The target is a prophage protein.

Target sequence: MKDLTLKFHDKLQFKAFLSSLGWAEDEDLQNKLLVDEIGFTYTETGVTEEGEPVCIRNDGYFVNIRILDDLFDVSVFSDYVVELETPLREWS

Starting minibinder sequence: MEYLSEKEIEELIKKNKGKSFKPNESFTLKAEASEKMSEKVREYFKGIGYTLYVKNGILYIIIVPQPGVTQEKALEIALKHGLPLIKQ

The predicted pose of the binder on its target:
Amino acid sequence: MKDLTLKFHDKLQFKAFLSSLGWAEDEDLQNKLLVDEIGFTYTETGVTEEGEPVCIRNDGYFVNIRILDDLFDVSVFSDYVVELETPLREWS
Amino acid sequence: MEYLSEKEIEELIKKNKGKSFKPNESFTLKAEASEKMSEKVREYFKGIGYTLYVKNGILYIIIVPQPGVTQEKALEIALKHGLPLIKQ
């Protein structure tokens, strides 16, 4: 069992990748690959005069993958895999 | 903090009966955040794929799309174990 963090440019790039795997149409693949779509993250940079937070969108559209099949070829993810010092979410 | 009653959970189970996740759609449950709550969740949802995160005292339990796991099943597990769930 392997856990990966993937970084895409945006949702469109992620959807194209997932479509290239045929994940949505393949129950066997859905049983092998758990997909946690996190998306964009944001950093608060200030507040308005009314007290509302001001945020910027951070670079990267993140997706967590849990691979349940030890024989699965993980090289299909290689262009998108990143290492984060602090995980965005945790598999349990 | 406003919690779902057992009757409300039973009504949600009935409303979601026979429904499954869409392939790319998660189902999120909310509970009051604590280490003890996280331990209970790990025990109760054993064998189901999910992620956790904590924000503003709320534990988010994000059940990812997977075959054979429905919103009904997730709610039934919570009801069976008396897991206190937060509304909205």
């Amino acid at each position: 069992m392997k856990d990966l963090t993937l970084k895409f440019h945006d949702k469109l790039q992620f959807k194209a990748f997932l479509s290239s795997l045929g994940w949505a149409e393949d129950e066997d693949l859905q049983n092998k690959l758990l997909v946690d779509e996190i998306g964009f993250t944001y950093t608060e940079t200030g507040v308005t005069e009314e007290g509302e937070p001001v945020c910027i969108r951070n670079d990267g559209y993140f997706v967590n993958i849990r691979i349940l099949d030890d024989l699965f070829d993980v090289s299909v993810f290689s262009d998108y895999v990143v290492e984060l010092e602090t995980p965005l979410r945790e598999w349990s | 903090m406003e919690y779902l009653s057992e009757k409300e959970i039973e009504e949600l189970i009935k409303k979601n009966k026979g429904k499954s996740f869409k392939p790319n759609e998660s189902f999120t449950l909310k509970a009051e955040a604590s280490e003890k709550m996280s331990e209970k969740v790990r025990e109760y949802f054993k064998g189901i794929g999910y992620t956790l995160y904590v924000k503003n005292g709320i534990l988010y339990i994000i059940i990812v799309p997977q075959p054979g796991v429905t919103q009904e099943k997730a709610l039934e597990i919570a009801l069976k174990h008396g897991l206190p769930l937060i509304k909205q």

All structures and binding outcomes described here were predicted by computation, and none was measured.

The binder mutation Gln66Leu was predicted to be severely damaging relative to the starting design. Gln66 lay in a loop and rested against Leu34 of the target. Leucine might seem a natural partner for another leucine, but the variant could not be placed reliably on the target, so its contacts gave no explanation. The starting design remained the running best.

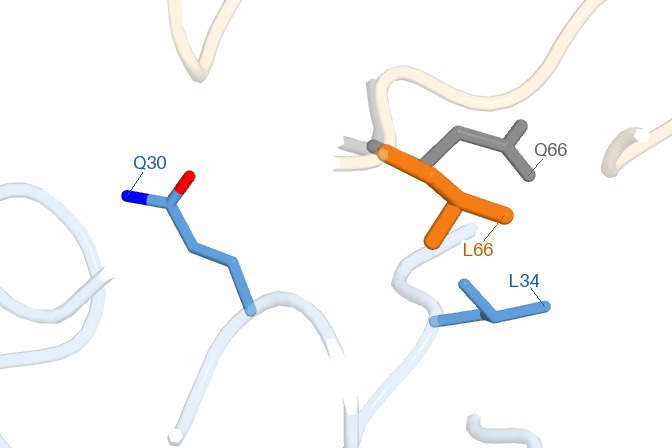
Gln66Leu is laid onto the earlier design's pose, with the old side chain in gray, the new one in orange, and target residues Gln30 and Leu34 in blue. These views use one predicted model apiece and draw its polar contacts as dashes; a bond that most other predictions lack is treated as absent in the text.

With Leu52Thr, in the binder's second strand, predicted binding was greatly improved. Leu52 had formed a backbone-to-backbone hydrogen bond with target Glu90 and packed against target Ser92. Threonine kept the hydrogen bond and gave up the packing, so no added contact accounted for the gain. A small, neutral, polar residue that favors strands may be better suited to this polar end of the target chain. The variant became the running best, and Thr52 was carried forward.

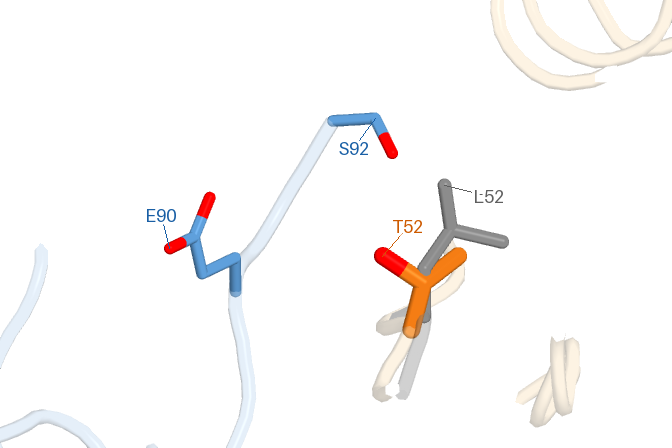
Leu52Thr is shown beside target residues Glu90 and Ser92.

Tyr53Gln, one position along the same strand, was expected to reduce affinity sharply. The tyrosine had lain against target Arg89, whereas the glutamine variant had no dependable bound arrangement. An aromatic ring offers arginine a broad, flat surface, which a flexible amide probably could not replace. Tyr53 was retained.

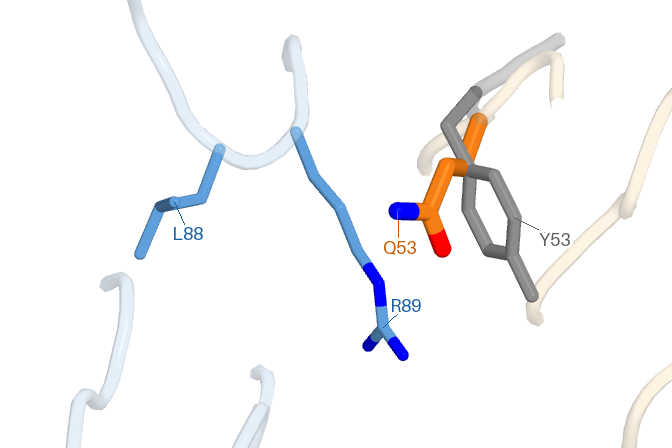
Tyr53Gln is shown with Leu88 and Arg89 of the target.

Predicted affinity fell steeply with Ile62Tyr, in the binder's third strand. Ile62 also packed against target Arg89, and with tyrosine in its place the docking became uncertain. The larger ring may not have fitted the space that isoleucine filled, however well an aromatic residue can pair with arginine elsewhere. The running best kept Ile62.

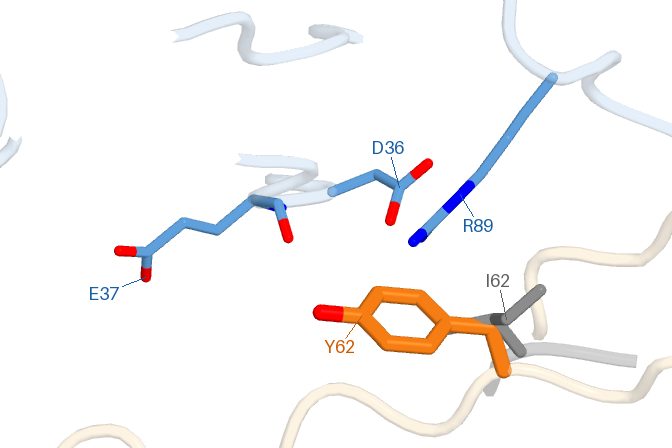
Ile62Tyr is superimposed on the earlier pose, near target Asp36, Glu37 and Arg89.

Thr51Ile was predicted to weaken binding greatly. From the second strand, Thr51 hydrogen-bonded to target Asp36 and nestled among that residue, Arg89, Glu90 and Trp91. No convincing complex emerged with isoleucine. Isoleucine preserves the branched shape of threonine but is larger and has no hydroxyl, so it likely left the carboxylate of Asp36 facing a nonpolar group. The mutation was dropped.

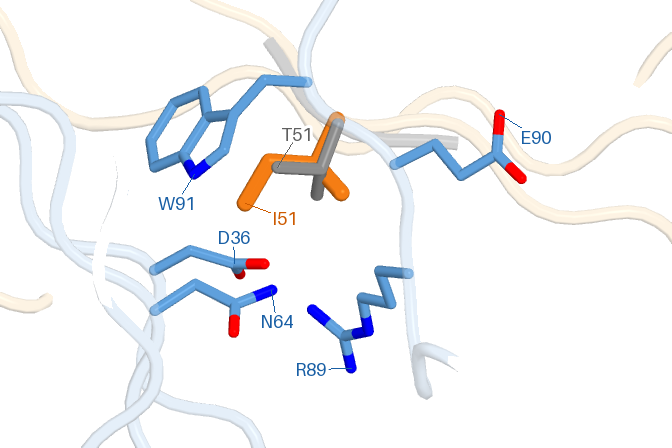
Thr51Ile is placed in the earlier pose among target Asp36, Asn64, Arg89, Glu90 and Trp91.

The loop mutation Asn24Gln was predicted to be highly damaging. Binder Asn24 only grazed Lys15 and Trp23 of the target, yet lengthening it by a methylene group left the binder without a well-defined position. Such light contacts did not explain so large an effect. Asn24 stayed.

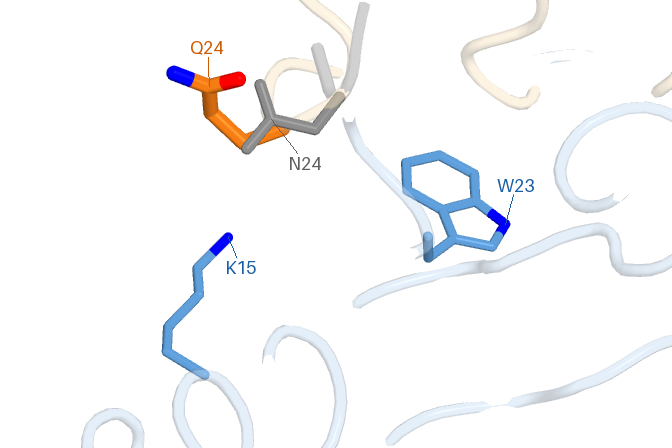
Asn24Gln is overlaid on the earlier pose beside target Lys15 and Trp23.

For Gln66Asp, predicted binding was much reduced. In the running best, the loop residue Gln66 made only glancing contact with target Leu34, and the aspartate variant yielded no trustworthy complex. Since both a hydrophobic and a charged replacement had fared badly, the long, neutral amide may have mattered to the loop itself, although the contacts did not establish this. Gln66 was kept.

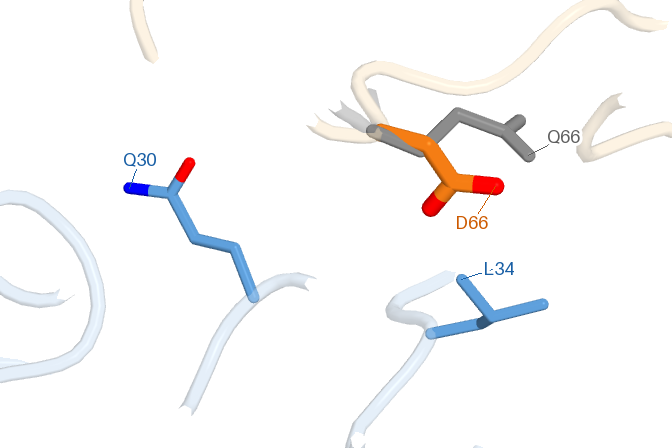
Gln66Asp is laid onto the earlier pose with target Gln30 and Leu34.

Pro67Lys, in the same loop, was expected to reduce affinity substantially. Proline had packed against Glu27, Gln30 and Asn31 of the target. Lysine still touched Glu27 and Asn31 and formed a salt bridge with Glu27, but it lost Gln30. Salt bridges exposed to water often contribute little, and this one may have been poor compensation for the shape and rigidity of proline. The running best was unchanged.

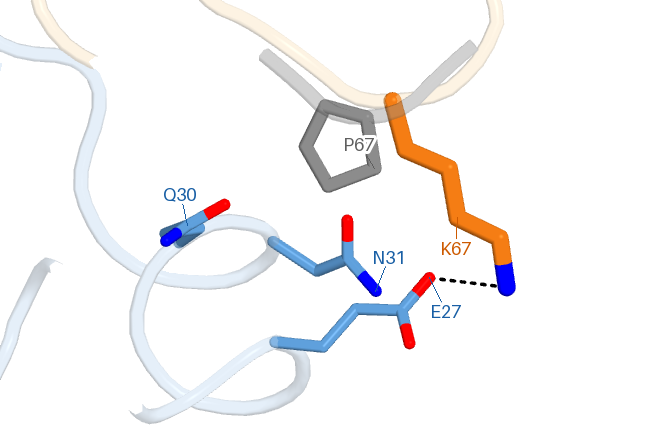
Pro67Lys is shown against target Glu27, Gln30 and Asn31.

Tyr50Glu brought a large fall in predicted affinity. Tyr50, in the second strand, paired its backbone with that of the target's terminal Ser92, and also made further hydrogen-bonding and packing contact with it. The glutamate variant could not be docked with any certainty. A negative charge may be unwelcome near the target's C-terminus, and glutamate also favors strands less than tyrosine does. The mutation was set aside.

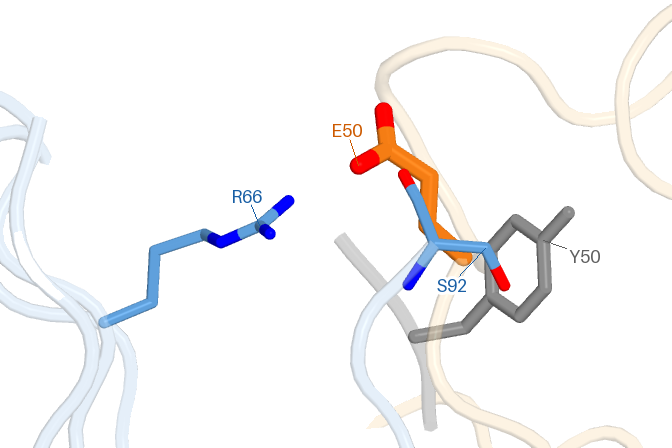
Tyr50Glu is superimposed on the earlier pose near target Arg66 and Ser92.

Thr52Ile was predicted to weaken binding markedly. Both residues made the same backbone hydrogen bond to target Glu90, so the contacts did not distinguish them. Isoleucine shares threonine's beta-branching and preference for strands, which suggested that threonine's advantage over both leucine and isoleucine lay in its smaller size or its hydroxyl. Thr52 remained.

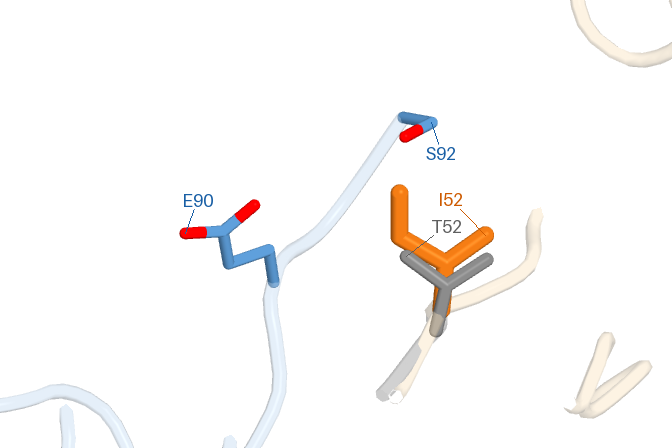
Thr52Ile is shown next to Glu90 and Ser92 of the target.

At the same position, Thr52Asp was predicted to be strongly damaging. Where threonine had supported backbone pairing with target Glu90, aspartate gave no reliable binding geometry. Being small and polar was apparently insufficient: aspartate is a poor strand former, and its charge may have been repelled by Glu90. The running best again kept threonine.

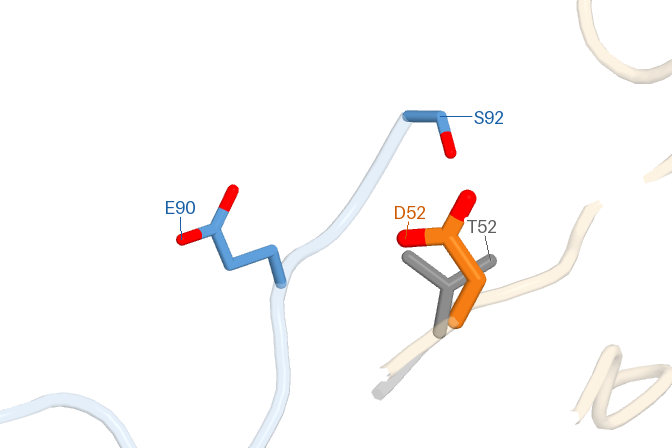
Thr52Asp is placed in the earlier pose beside target Glu90 and Ser92.

With Thr51His, predicted affinity fell far below that of the running best. The model no longer settled on a bound position, leaving no clear counterpart to threonine's hydrogen bond with target Asp36. Histidine can donate a hydrogen bond, but its ring is bulkier and holds the donor farther from the backbone, probably too far for this site. It was not adopted.

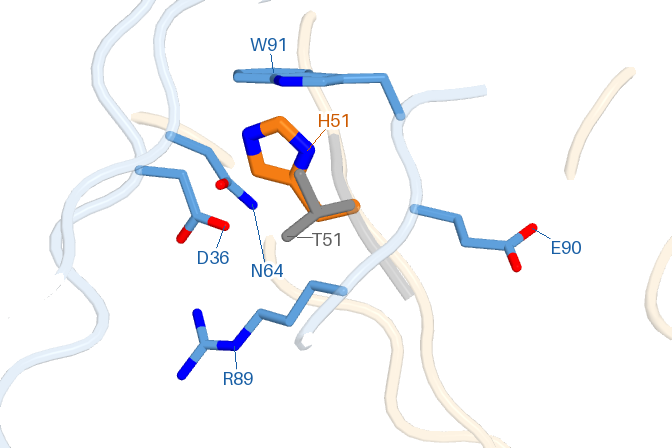
Thr51His is overlaid on the earlier pose among target Asp36, Asn64, Arg89, Glu90 and Trp91.

Thr51Phe was expected to reduce affinity drastically. A phenyl ring could in principle pack against target Arg89 or Trp91, as threonine did, but no credible complex was obtained. Isoleucine, histidine and phenylalanine are all larger than threonine and all lack its hydroxyl, so together they pointed to a snug site that favors a short hydrogen-bond donor for target Asp36. Thr51 was retained.

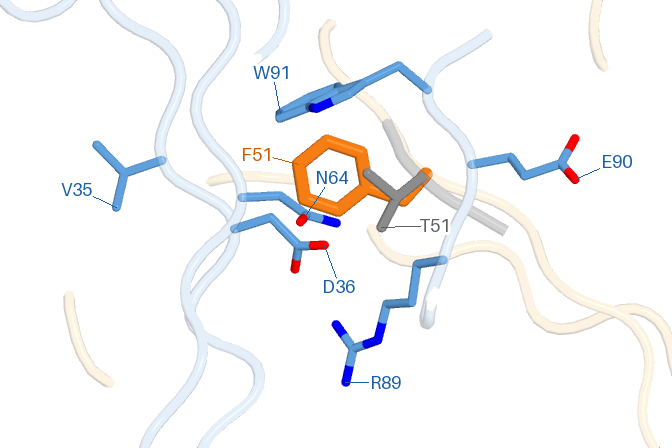
Thr51Phe is laid onto the earlier pose with target Val35, Asp36, Asn64, Arg89, Glu90 and Trp91.

Gly49His, in the loop leading into the second strand, was predicted to be advantageous. Glycine had scarcely reached target Leu34, whereas histidine packed against Leu34 and target Arg66 and hydrogen-bonded to the arginine. Elsewhere, binder Pro67 lost its packing against target Glu27 and Gln30. Filling the space beside the glycine presumably outweighed that loss. This variant, carrying Gly49His + Leu52Thr, became the running best.

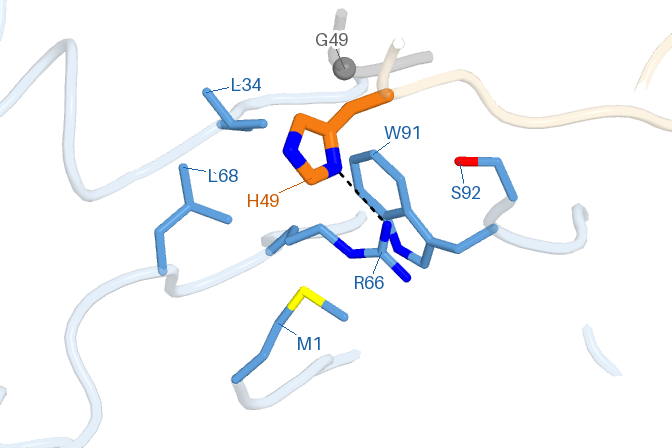
Gly49His is shown with target Met1, Leu34, Arg66, Leu68, Trp91 and Ser92.

Tyr50Phe left predicted binding essentially unchanged. Phenylalanine preserved the backbone pairing and the packing with target Ser92, although an additional hydrogen bond to that residue disappeared. Set beside the glutamate variant, this suggested that the aromatic ring was useful and the hydroxyl dispensable. With no clear gain, the running best kept Tyr50.

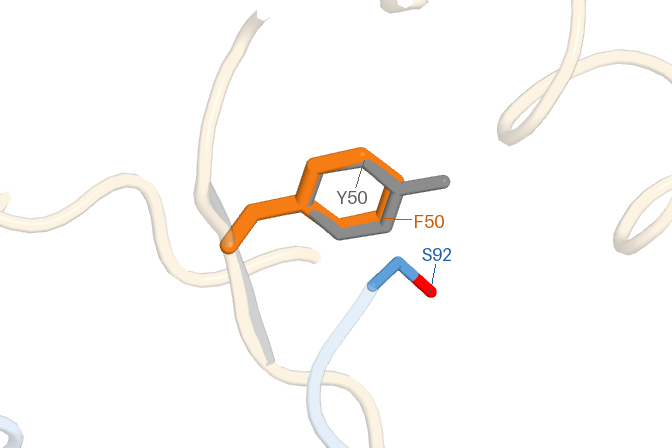
Tyr50Phe is shown beside Ser92 of the target.

His49Trp was predicted to be tolerated, with no real advantage over the running best. The indole kept contact with target Leu34 and Arg66 and extended to Met1 and Leu68, while binder Pro65 gained contact with target Trp23. The hydrogen bond to Arg66 was lost, however, and the broader packing may simply have offset it. His49 was carried forward.

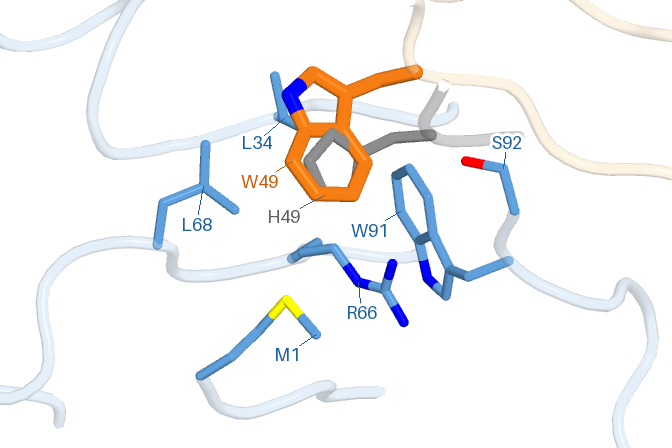
His49Trp is shown among target Met1, Leu34, Arg66, Leu68, Trp91 and Ser92.

Predicted affinity rose with Pro65Gln, in the loop after the third strand. Proline had only brushed target Leu34 and Val35, whereas glutamine hydrogen-bonded to Gln30 in a target helix. Contacts shifted elsewhere too: binder Pro23 came against target Ala24, binder Asn24 hydrogen-bonded to target Glu37, and binder His49 reached target Leu68, while binder Val64 lost target Leu34. The benefit may have come from the long amide side chain, from a freer loop that let the binder settle differently, or from both. The mutation was kept.

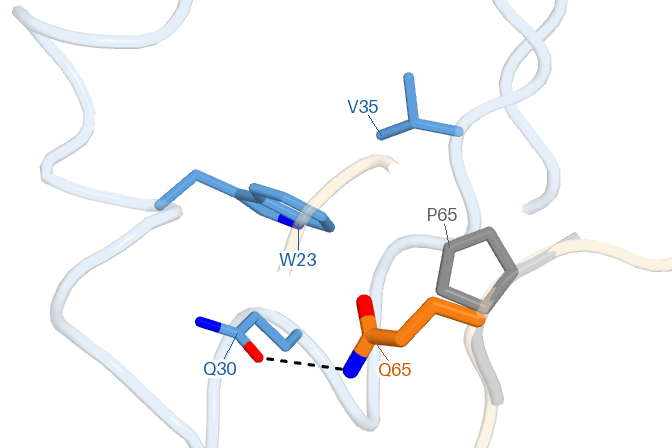
Pro65Gln is shown with target Trp23, Gln30 and Val35.

The best design overall was Gly49His + Leu52Thr + Pro65Gln. Its predicted binding was greatly improved over that of the starting design, and its interface was modelled with confidence.

Final minibinder sequence: MEYLSEKEIEELIKKNKGKSFKPNESFTLKAEASEKMSEKVREYFKGIHYTTYVKNGILYIIIVQQPGVTQEKALEIALKHGLPLIKQ

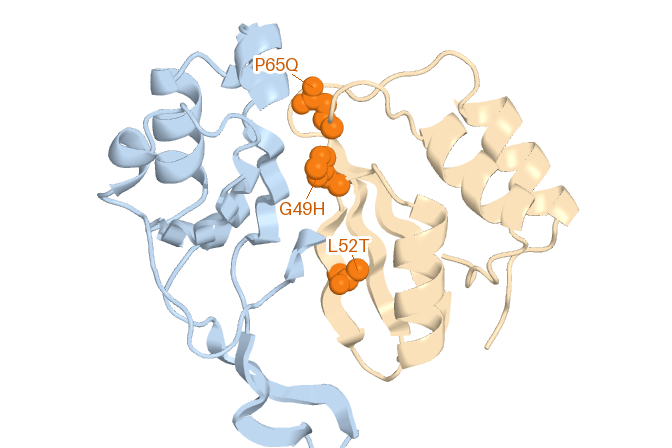
The whole final complex is shown with the target in pale blue, the binder in pale orange, and the side chains that differ from the start as orange spheres.

Against this target, the predictions favored a binder strand that pairs with the end of the target chain, through backbone hydrogen bonds from binder positions 50 and 52 to target Ser92 and Glu90. Along that strand they favored an aromatic residue at 50, either tyrosine or phenylalanine, threonine at 51 to hydrogen-bond with target Asp36, and the small, neutral threonine at 52. Target Arg89 was best covered by a tyrosine ring at binder position 53 and a compact isoleucine at 62. Binder Val64, which was not varied, added packing against target Val35, Asp36 and Trp91.

In the binder's loops, the predictions favored histidine or tryptophan at 49 to reach target Leu34, Arg66 and Leu68, and glutamine at 65 to hydrogen-bond with target Gln30, with Asn24, Gln66 and Pro67 left in place. They disfavored extra bulk at 51 and 62, acidic residues at 50 and 52, larger aliphatic residues at 52, loss of the ring at 53, and the exchange of Pro67 for a salt-bridging lysine. They also argued against treating lightly contacting residues, such as those at 24 and 66, as free to change.